# Tuning an antibody Fv against a DUF7718 domain protein

The target is a DUF7718 domain-containing protein from Candidatus Hakubella thermalkaliphila: MPTQEKWTNRLTHQDRIEVRITKRGKEVLHFSVQYLAEMAGDWKPIMRYDTAHGGPHMDISRPDGTAERRWLKISDPGVALNYAISDIQERWESYRAEYERGRRLK

The starting Fv is: VH: EVQLQQSGPGLVKPSQTLSLTCAISGDSITIPFNYWNWIRQSPSRGLEWLGRTQPPLFLKNDYAVSVKSRITINPDTSKNQFSLQLNSVTPEDTAVYYCARTGPVGDGSVNEGALDVWGQGTMVTVSS VL: QAVVTQPASVSGSPGQSITISCTGTSSGDISRLFVSWYQQHPGKAPKLIIYEVSERPSGISYRFSGSKSGNTASLTISGLQAEDEANYYCSSLLKHISFGGGTKVTVL

Predicted starting complex, target first:
Amino acid sequence: MPTQEKWTNRLTHQDRIEVRITKRGKEVLHFSVQYLAEMAGDWKPIMRYDTAHGGPHMDISRPDGTAERRWLKISDPGVALNYAISDIQERWESYRAEYERGRRLK
Amino acid sequence: EVQLQQSGPGLVKPSQTLSLTCAISGDSITIPFNYWNWIRQSPSRGLEWLGRTQPPLFLKNDYAVSVKSRITINPDTSKNQFSLQLNSVTPEDTAVYYCARTGPVGDGSVNEGALDVWGQGTMVTVSS
Amino acid sequence: QAVVTQPASVSGSPGQSITISCTGTSSGDISRLFVSWYQQHPGKAPKLIIYEVSERPSGISYRFSGSKSGNTASLTISGLQAEDEANYYCSSLLKHISFGGGTKVTVL
Repeated sequence: MPTQEKWTNRLTHQDRIEVRITKRGKEVLHFSVQYLAEMAGDWKPIMRYDTAHGGPHMDISRPDGTAERRWLKISDPGVALNYAISDIQERWESYRAEYERGRRLK
Repeated sequence: EVQLQQSGPGLVKPSQTLSLTCAISGDSITIPFNYWNWIRQSPSRGLEWLGRTQPPLFLKNDYAVSVKSRITINPDTSKNQFSLQLNSVTPEDTAVYYCARTGPVGDGSVNEGALDVWGQGTMVTVSS
Repeated sequence: QAVVTQPASVSGSPGQSITISCTGTSSGDISRLFVSWYQQHPGKAPKLIIYEVSERPSGISYRFSGSKSGNTASLTISGLQAEDEANYYCSSLLKHISFGGGTKVTVL
């Protein structure tokens, strides 16, 4: 029977990663990894990796409520999960800055 | 209760490889967001973070710039351990070496900067 | 990597409160970062006493408190006791962990 796990990694006072994993034994079946940033008292989803809609992909949120989707060239969910966590840990500041720049340009 | 037990030689000759092992009890090395770190301490440099490895697949390690060219941190999931290898050592590498966990504290969330469990330390002298 | 500074020493009498500062240098701004504090007695490994600026792990006395204002974090030890005599280190993390130089606390 598949099991679900949830993890939170706090990066700063205003930045966190939320992970949900569905596993069968040690095999990763599905996941979502979301970077959230607090702005003006609200937590905003900045970007998310998940396995919905036919495979691993990332969605980059914009302040106007739209999102840009990019499909990963990684088919294995476990490898994609590790990539997703590592990418956010490396680049969350850039993702936040890009989102904040979009707010100023509106 | 999570405990870290260190092992390895305390004397290493210059130009050789320093090799230490950290055994984990009360926790699994494969839990996501539990990072496994090496730190060293000397009178001249104080506490110095060397690097970490990251579950579950350990595809990426983070290493301090000062040692990046010489360091390897390896998990051994079958033994629930992780190791430090530091190549081409000099007397400047003489220090007490610690392993430490970054894991969930308080409400179960992980803070990457919080080293909540430490090994007992291993004094390593690099001398001819 | 972020670099922080601490005073080399701080002293106080039993029962008093003392404060240790941890300030980001020109190469490191800690205003938005988490800060941790460690206590180290001679011959022992460091022990985490404060994480996320102000939170205490289970088993740490309420006499230890942490705060941060702008680019400076502070550890306060109230009701100073002889066993508080130790070295204290702050740390911060963005990508790599960076430790302060340590502060020796002396109980007079």

The site combines target strands around Trp7, Arg10 and Val19, a loop bearing His13, and a helical face including Asn82, Ile85, Gln89 and Glu90. Antibody residues are marked heavy or light and numbered sequentially along each chain. All structures and outcomes here are computed, and none has been measured. Each round is compared with the parent sequence, meaning the best design so far.

## Round 1: heavy S109Y

Heavy S109Y, in CDR-H3, leaves the modelled interface about as good as before. Serine rests against target Arg10, and tyrosine also reaches Thr8, while heavy Gly108 gains a backbone hydrogen bond to Thr8. The extra contact brings no clear benefit, so the change is dropped.

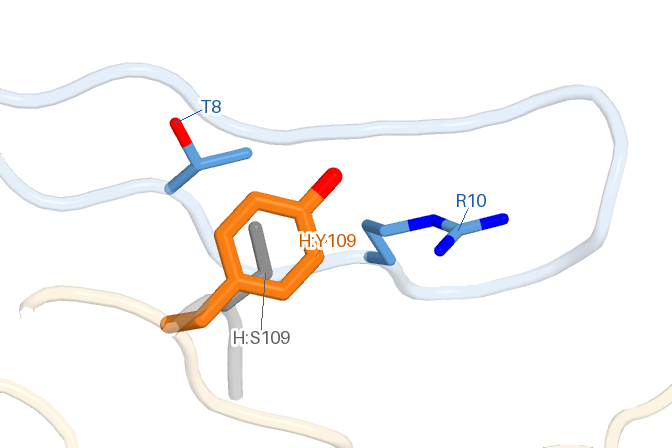
Heavy S109Y beside target Thr8 and Arg10, with the old side chain gray, the new one orange and target residues blue. In every panel, a dashed line is a polar contact in that particular model; the text goes by what most predictions agree on, which may be fewer bonds.

## Round 2: heavy L59N and K60E

With heavy L59N and K60E in CDR-H2, the modelled interaction gets much weaker. In the parent, heavy Leu59 lies against target Asn82 and heavy Lys60 forms a salt bridge with target Glu90. The variant cannot be placed reliably. Facing an acid with another acid is a plausible cause, though losing the leucine may also matter.

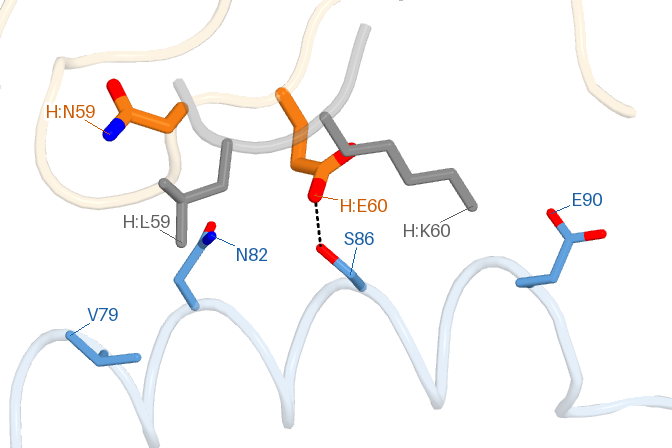
Heavy L59N and K60E with target Val79, Asn82, Ser86 and Glu90.

## Round 3: light K95D

Light K95D, in CDR-L3, is inferior by the score. The lysine only grazes target Glu90, yet the aspartate version has no dependable pose. As in round 2, negative charge near Glu90 may be unwelcome.

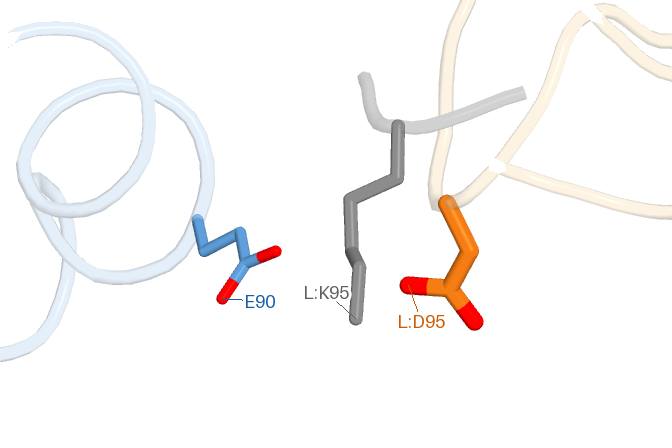
Light K95D near target Glu90.

## Round 4: heavy P32E and V110Y

Combining heavy P32E and V110Y makes little difference by the score. In CDR-H1, heavy Glu32 trades proline's contact with target Trp7 for a salt bridge to Lys23, but sits near the like-charged Glu5. In CDR-H3, heavy Tyr110 keeps the backbone bonds to target Thr8 and Arg10 and adds Trp7 packing, while heavy Phe33 loses several contacts. Gains and losses may cancel, and the parent stays.

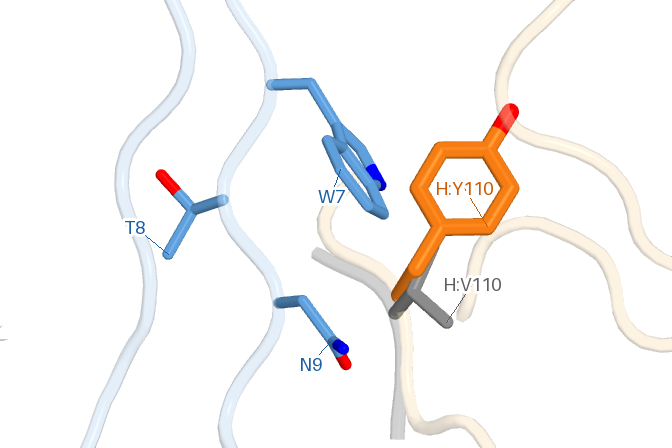
Heavy V110Y with target Trp7, Thr8 and Asn9.

## Round 5: heavy L57V and light L94E

The modelled interface deteriorates sharply with heavy L57V and light L94E. Heavy Leu57 in CDR-H2 originally covers target Gly78, Val79 and Asn82, and light Leu94 in CDR-L3 brushes target Trp92 and Glu93. No reliable pose emerges afterward. Valine's shorter reach or a new acid beside Glu93 could be responsible.

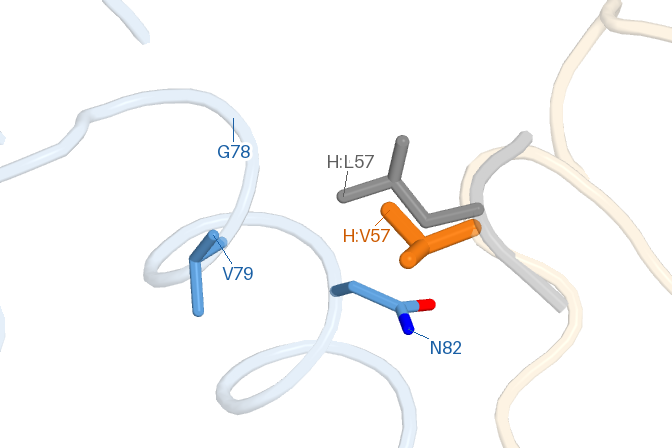
Heavy L57V with target Gly78, Val79 and Asn82.

## Round 6: light F34M

Light F34M, in CDR-L1, makes the modelled interaction weaker. The phenylalanine spans target Arg10, Leu11, Thr12 and His13, whereas methionine leaves the placement uncertain. A flat, rigid ring probably supports this stretch better than a flexible chain does.

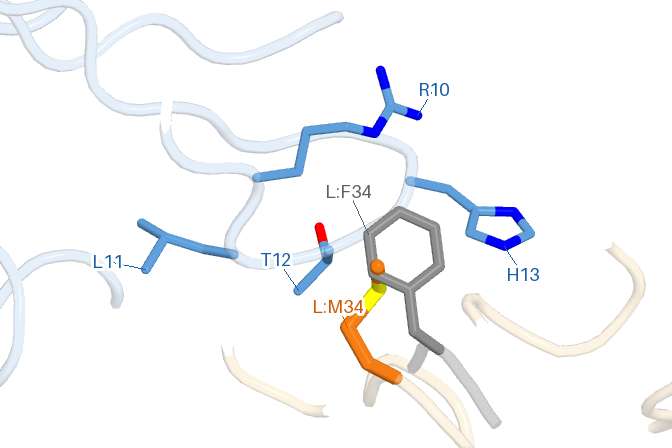
Light F34M with target Arg10, Leu11, Thr12 and His13.

## Round 7: heavy D107L and S109A

Heavy D107L and S109A together score about level with the parent, which is retained. Heavy Leu107 gives up the aspartate's salt bridge to target Arg10 and finds no lasting partner, and heavy Ala109 only skims target Thr8 and Arg10. That salt bridge seems dispensable, perhaps because water competes well for surface charges.

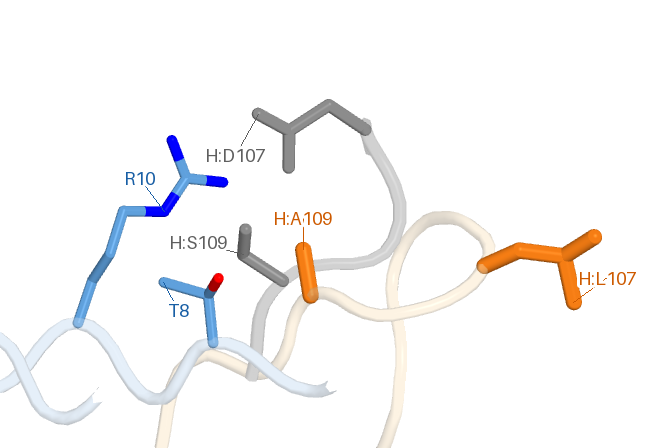
Heavy S109A and D107L with target Thr8 and Arg10.

## Round 8: heavy S109R

With heavy S109R, the modelled interface improves, and this becomes the parent sequence. Serine's packing on target Arg10 gives way to two positive charges close together, which hardly explains the gain. Elsewhere, light Arg32 acquires a backbone hydrogen bond to target His13 and heavy Phe33 loses touch with target Ile17, so the benefit may be indirect.

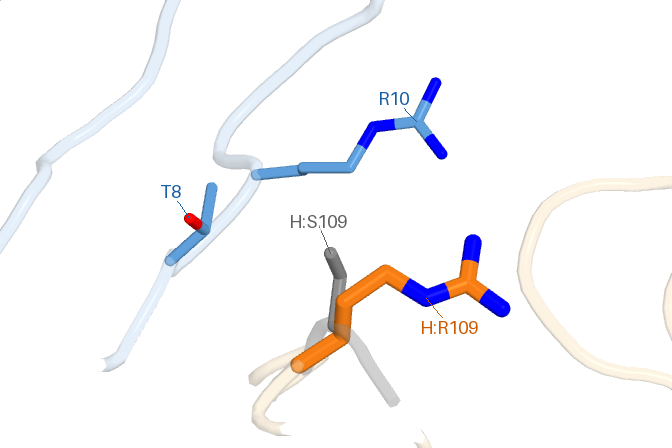
Heavy S109R beside target Thr8 and Arg10.

## Round 9: heavy V110Y

Heavy V110Y, now on its own, leaves the modelled interaction essentially unchanged. In this parent, valine already touches target Trp7 and makes backbone bonds with Thr8 and Arg10. Tyrosine preserves these and adds Asn9. The backbone pairing may matter more here than added surface, and valine stays.

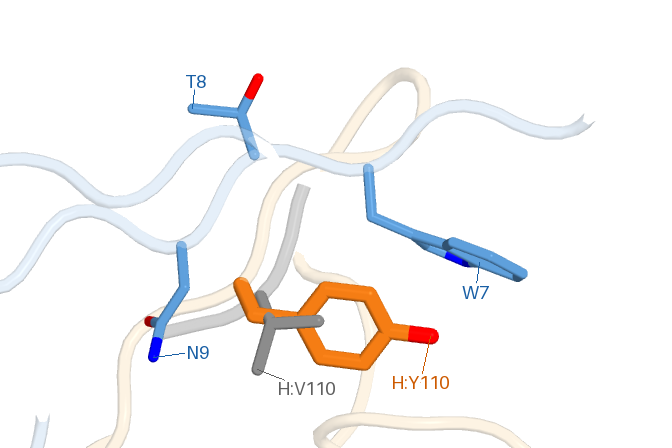
Heavy V110Y against target Trp7, Thr8 and Asn9.

## Round 10: heavy P32I and light V53D

The pair heavy P32I and light V53D is far superior by the score, and both are carried forward. Heavy Pro32 has no stable contact in the parent, but isoleucine settles against target Trp7, Val19 and Ile85, a hydrophobic patch joining strands and helix. In CDR-L2, light Asp53 turns valine's marginal contact with target His13 into a hydrogen bond, while light Lys68 loses its own bond to that histidine. Both changes look chemically well matched, and the credit cannot be divided.

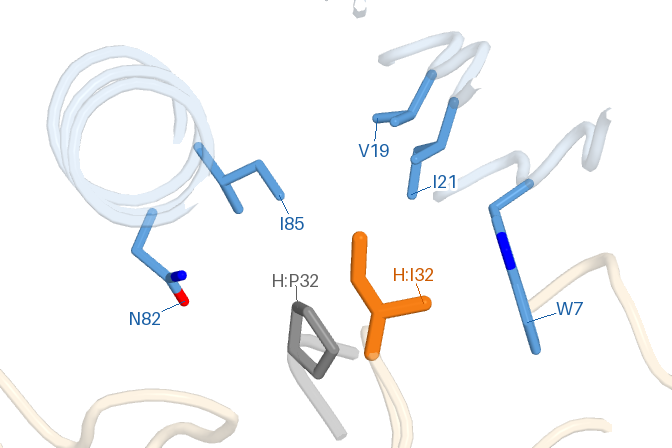
Heavy P32I with target Trp7, Val19, Ile21, Asn82 and Ile85.

## Round 11: heavy I32L and light L33F

After heavy I32L and light L33F, the modelled interaction gets weaker. Heavy Leu32 keeps only target Ile85, losing Trp7 and Val19, and heavy Ile31 also leaves Trp7. Light Phe33 in CDR-L1 packs on target Thr12, which the leucine merely grazed. Isoleucine's branching may fit the hydrophobic patch better, although the light change could contribute.

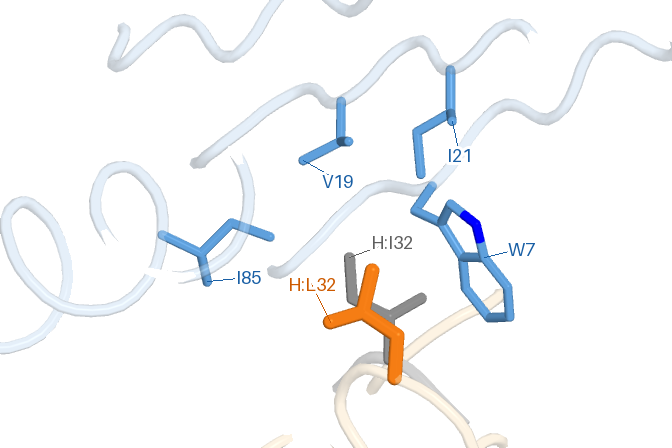
Heavy I32L with target Trp7, Val19, Ile21 and Ile85.

## Round 12: heavy F33L and light R32S

Heavy F33L with light R32S is far inferior by the score. Heavy Phe33 reaches target Trp7, Thr8, Asn9, Ile17, Val19 and Ile85, but leucine retains only Trp7 and Ile85. Light Ser32 keeps the backbone bond to target His13 and escapes the like charge of Arg96, yet loses the Gln14 packing and Asp15 salt bridge. Both substitutions shrink well-connected side chains, so either could be costly.

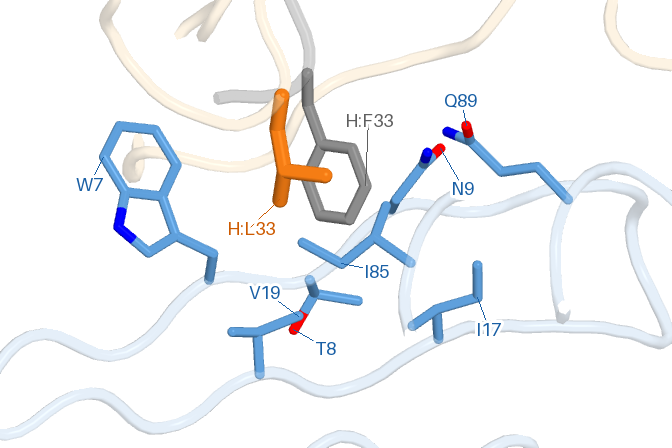
Heavy F33L with target Trp7, Thr8, Asn9, Ile17, Val19, Ile85 and Gln89.

## Round 13: heavy I31M and R109E

Heavy I31M and R109E cause the modelled interface to deteriorate. Heavy Met31 touches target Trp7 just as isoleucine does. In the current parent, heavy Arg109 lies along target Glu5 and Trp7 and makes a backbone bond to Thr8, while glutamate only brushes Thr8 and Arg10. That loss is the likelier cause, even though glutamate's charge complements Arg10.

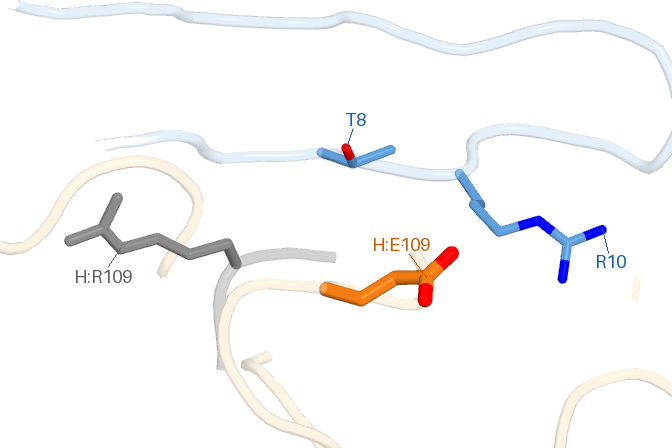
Heavy R109E near target Thr8 and Arg10, with the old binder overlaid on the new pose.

## Round 14: heavy E112Y and light E55K

The modelled interaction gets stronger with heavy E112Y and light E55K, giving a new parent sequence. Heavy Glu112 in CDR-H3 scarcely meets target Arg10, whereas tyrosine packs against it, as aromatic rings often do with arginine. Heavy Pro55 also gains a backbone hydrogen bond to target Gln89. Light position 55 in CDR-L2 has no persistent contact either way, but an effect from its charge reversal cannot be excluded.

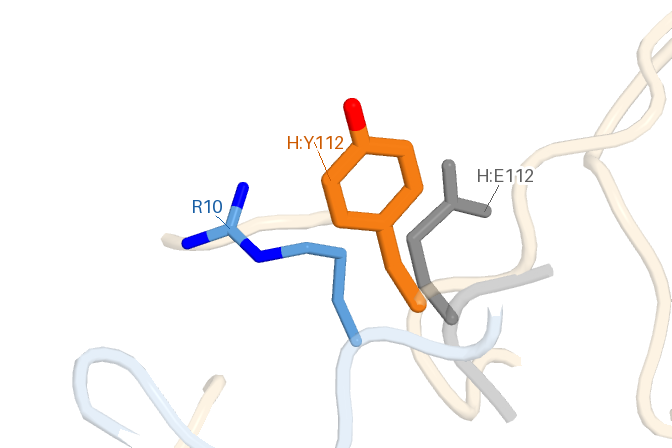
Heavy E112Y beside target Arg10.

## Round 15: heavy I31D and light E52D

Introducing heavy I31D and light E52D yields a design inferior by the score. Heavy Asp31 loses isoleucine's contact with target Trp7, and heavy Ile32 shifts from target Val19 and Ile85 to Ile21. Light position 52 in CDR-L2 merely swaps a faint contact with target Arg10 for one with His13. A charge at the hydrophobic patch is the more plausible problem.

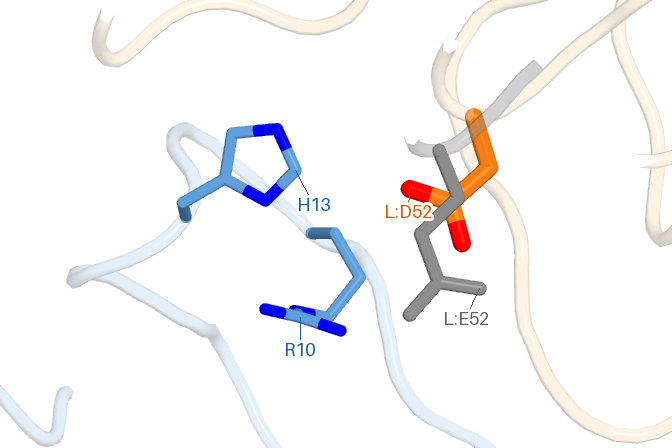
Light E52D with target Arg10 and His13.

## Round 16: heavy L57P

Heavy L57P weakens the modelled interaction. Leucine lies on target Asn82 and Ser86, and proline keeps only Asn82. Heavy Pro56 also leaves target Asn82, and heavy Pro55 and Phe33 lose their contacts with target Gln89. A third consecutive proline may restrict CDR-H2 as well as shorten its reach.

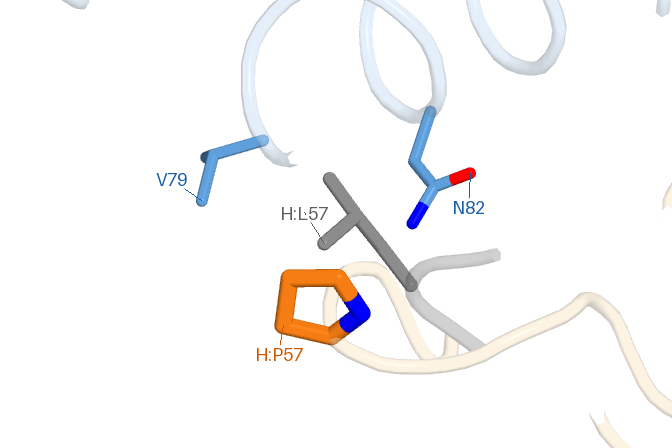
Heavy L57P with target Val79 and Asn82, with the old binder overlaid on the new pose.

## Round 17: heavy V110L

With heavy V110L, the modelled interface deteriorates severely. Valine packs on target Thr8, while leucine moves to Asn9 and makes a backbone bond with Arg10. Heavy Ile31, Ile32 and Pro55 lose contact with target Trp7, Val19 and Gln89, respectively. Since earlier parents tolerate tyrosine here, size alone is a poor explanation, and leucine may instead shift how this CDR-H3 lines up with the strand.

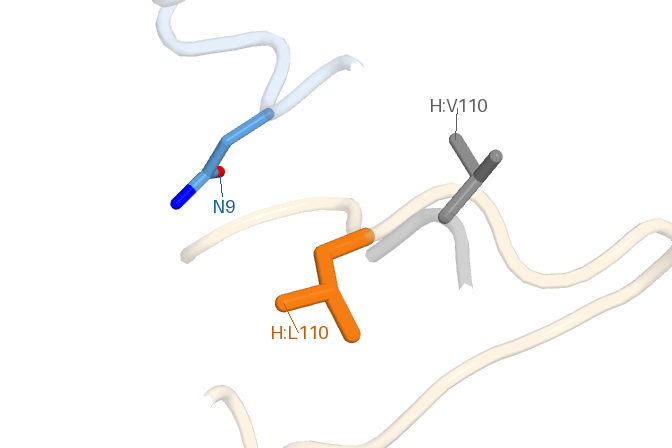
Heavy V110L near target Asn9, with the old binder overlaid on the new pose.

## What the target wants

The best design overall comes from round 14: VH: EVQLQQSGPGLVKPSQTLSLTCAISGDSITIIFNYWNWIRQSPSRGLEWLGRTQPPLFLKNDYAVSVKSRITINPDTSKNQFSLQLNSVTPEDTAVYYCARTGPVGDGRVNYGALDVWGQGTMVTVSS VL: QAVVTQPASVSGSPGQSITISCTGTSSGDISRLFVSWYQQHPGKAPKLIIYEDSKRPSGISYRFSGSKSGNTASLTISGLQAEDEANYYCSSLLKHISFGGGTKVTVL

It carries heavy P32I, S109R and E112Y with light V53D and E55K. Its predicted interface is confident and far superior to the start by the score.

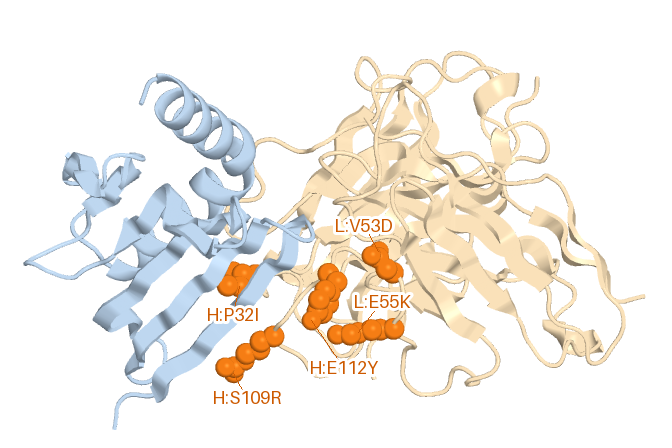
The whole final complex, with the target pale blue, the binder pale orange and side chains that differ from the start as orange spheres.

The predictions favor hydrophobic heavy Ile31, Ile32 and Phe33 over the target patch around Trp7, Val19 and Ile85. Along the target strand, they favor a long, basic heavy Arg109, a compact heavy Val110 and an aromatic heavy Tyr112 against Arg10, with heavy Arg109 and Asn111 supplying backbone hydrogen bonds.

On the target helix, the preferred model has heavy Leu57 on Asn82 and Ser86, hydrogen bonds from heavy Tyr35 and the Pro55 backbone to Gln89, and positive heavy Lys60 opposite Glu90. Around target His13, it uses the ring of light Phe34, the long side chain and backbone of light Arg32, and a hydrogen bond from light Asp53.

The predictions argue against new acids near target Glu90 and Glu93, aspartate at heavy 31, replacing the rings at heavy 33 or light 34, proline at heavy 57 and leucine at heavy 110. Several of these preferences rest on paired changes, so the single substitutions at light 34 and 95 and heavy 57, 109 and 110 give the clearest evidence.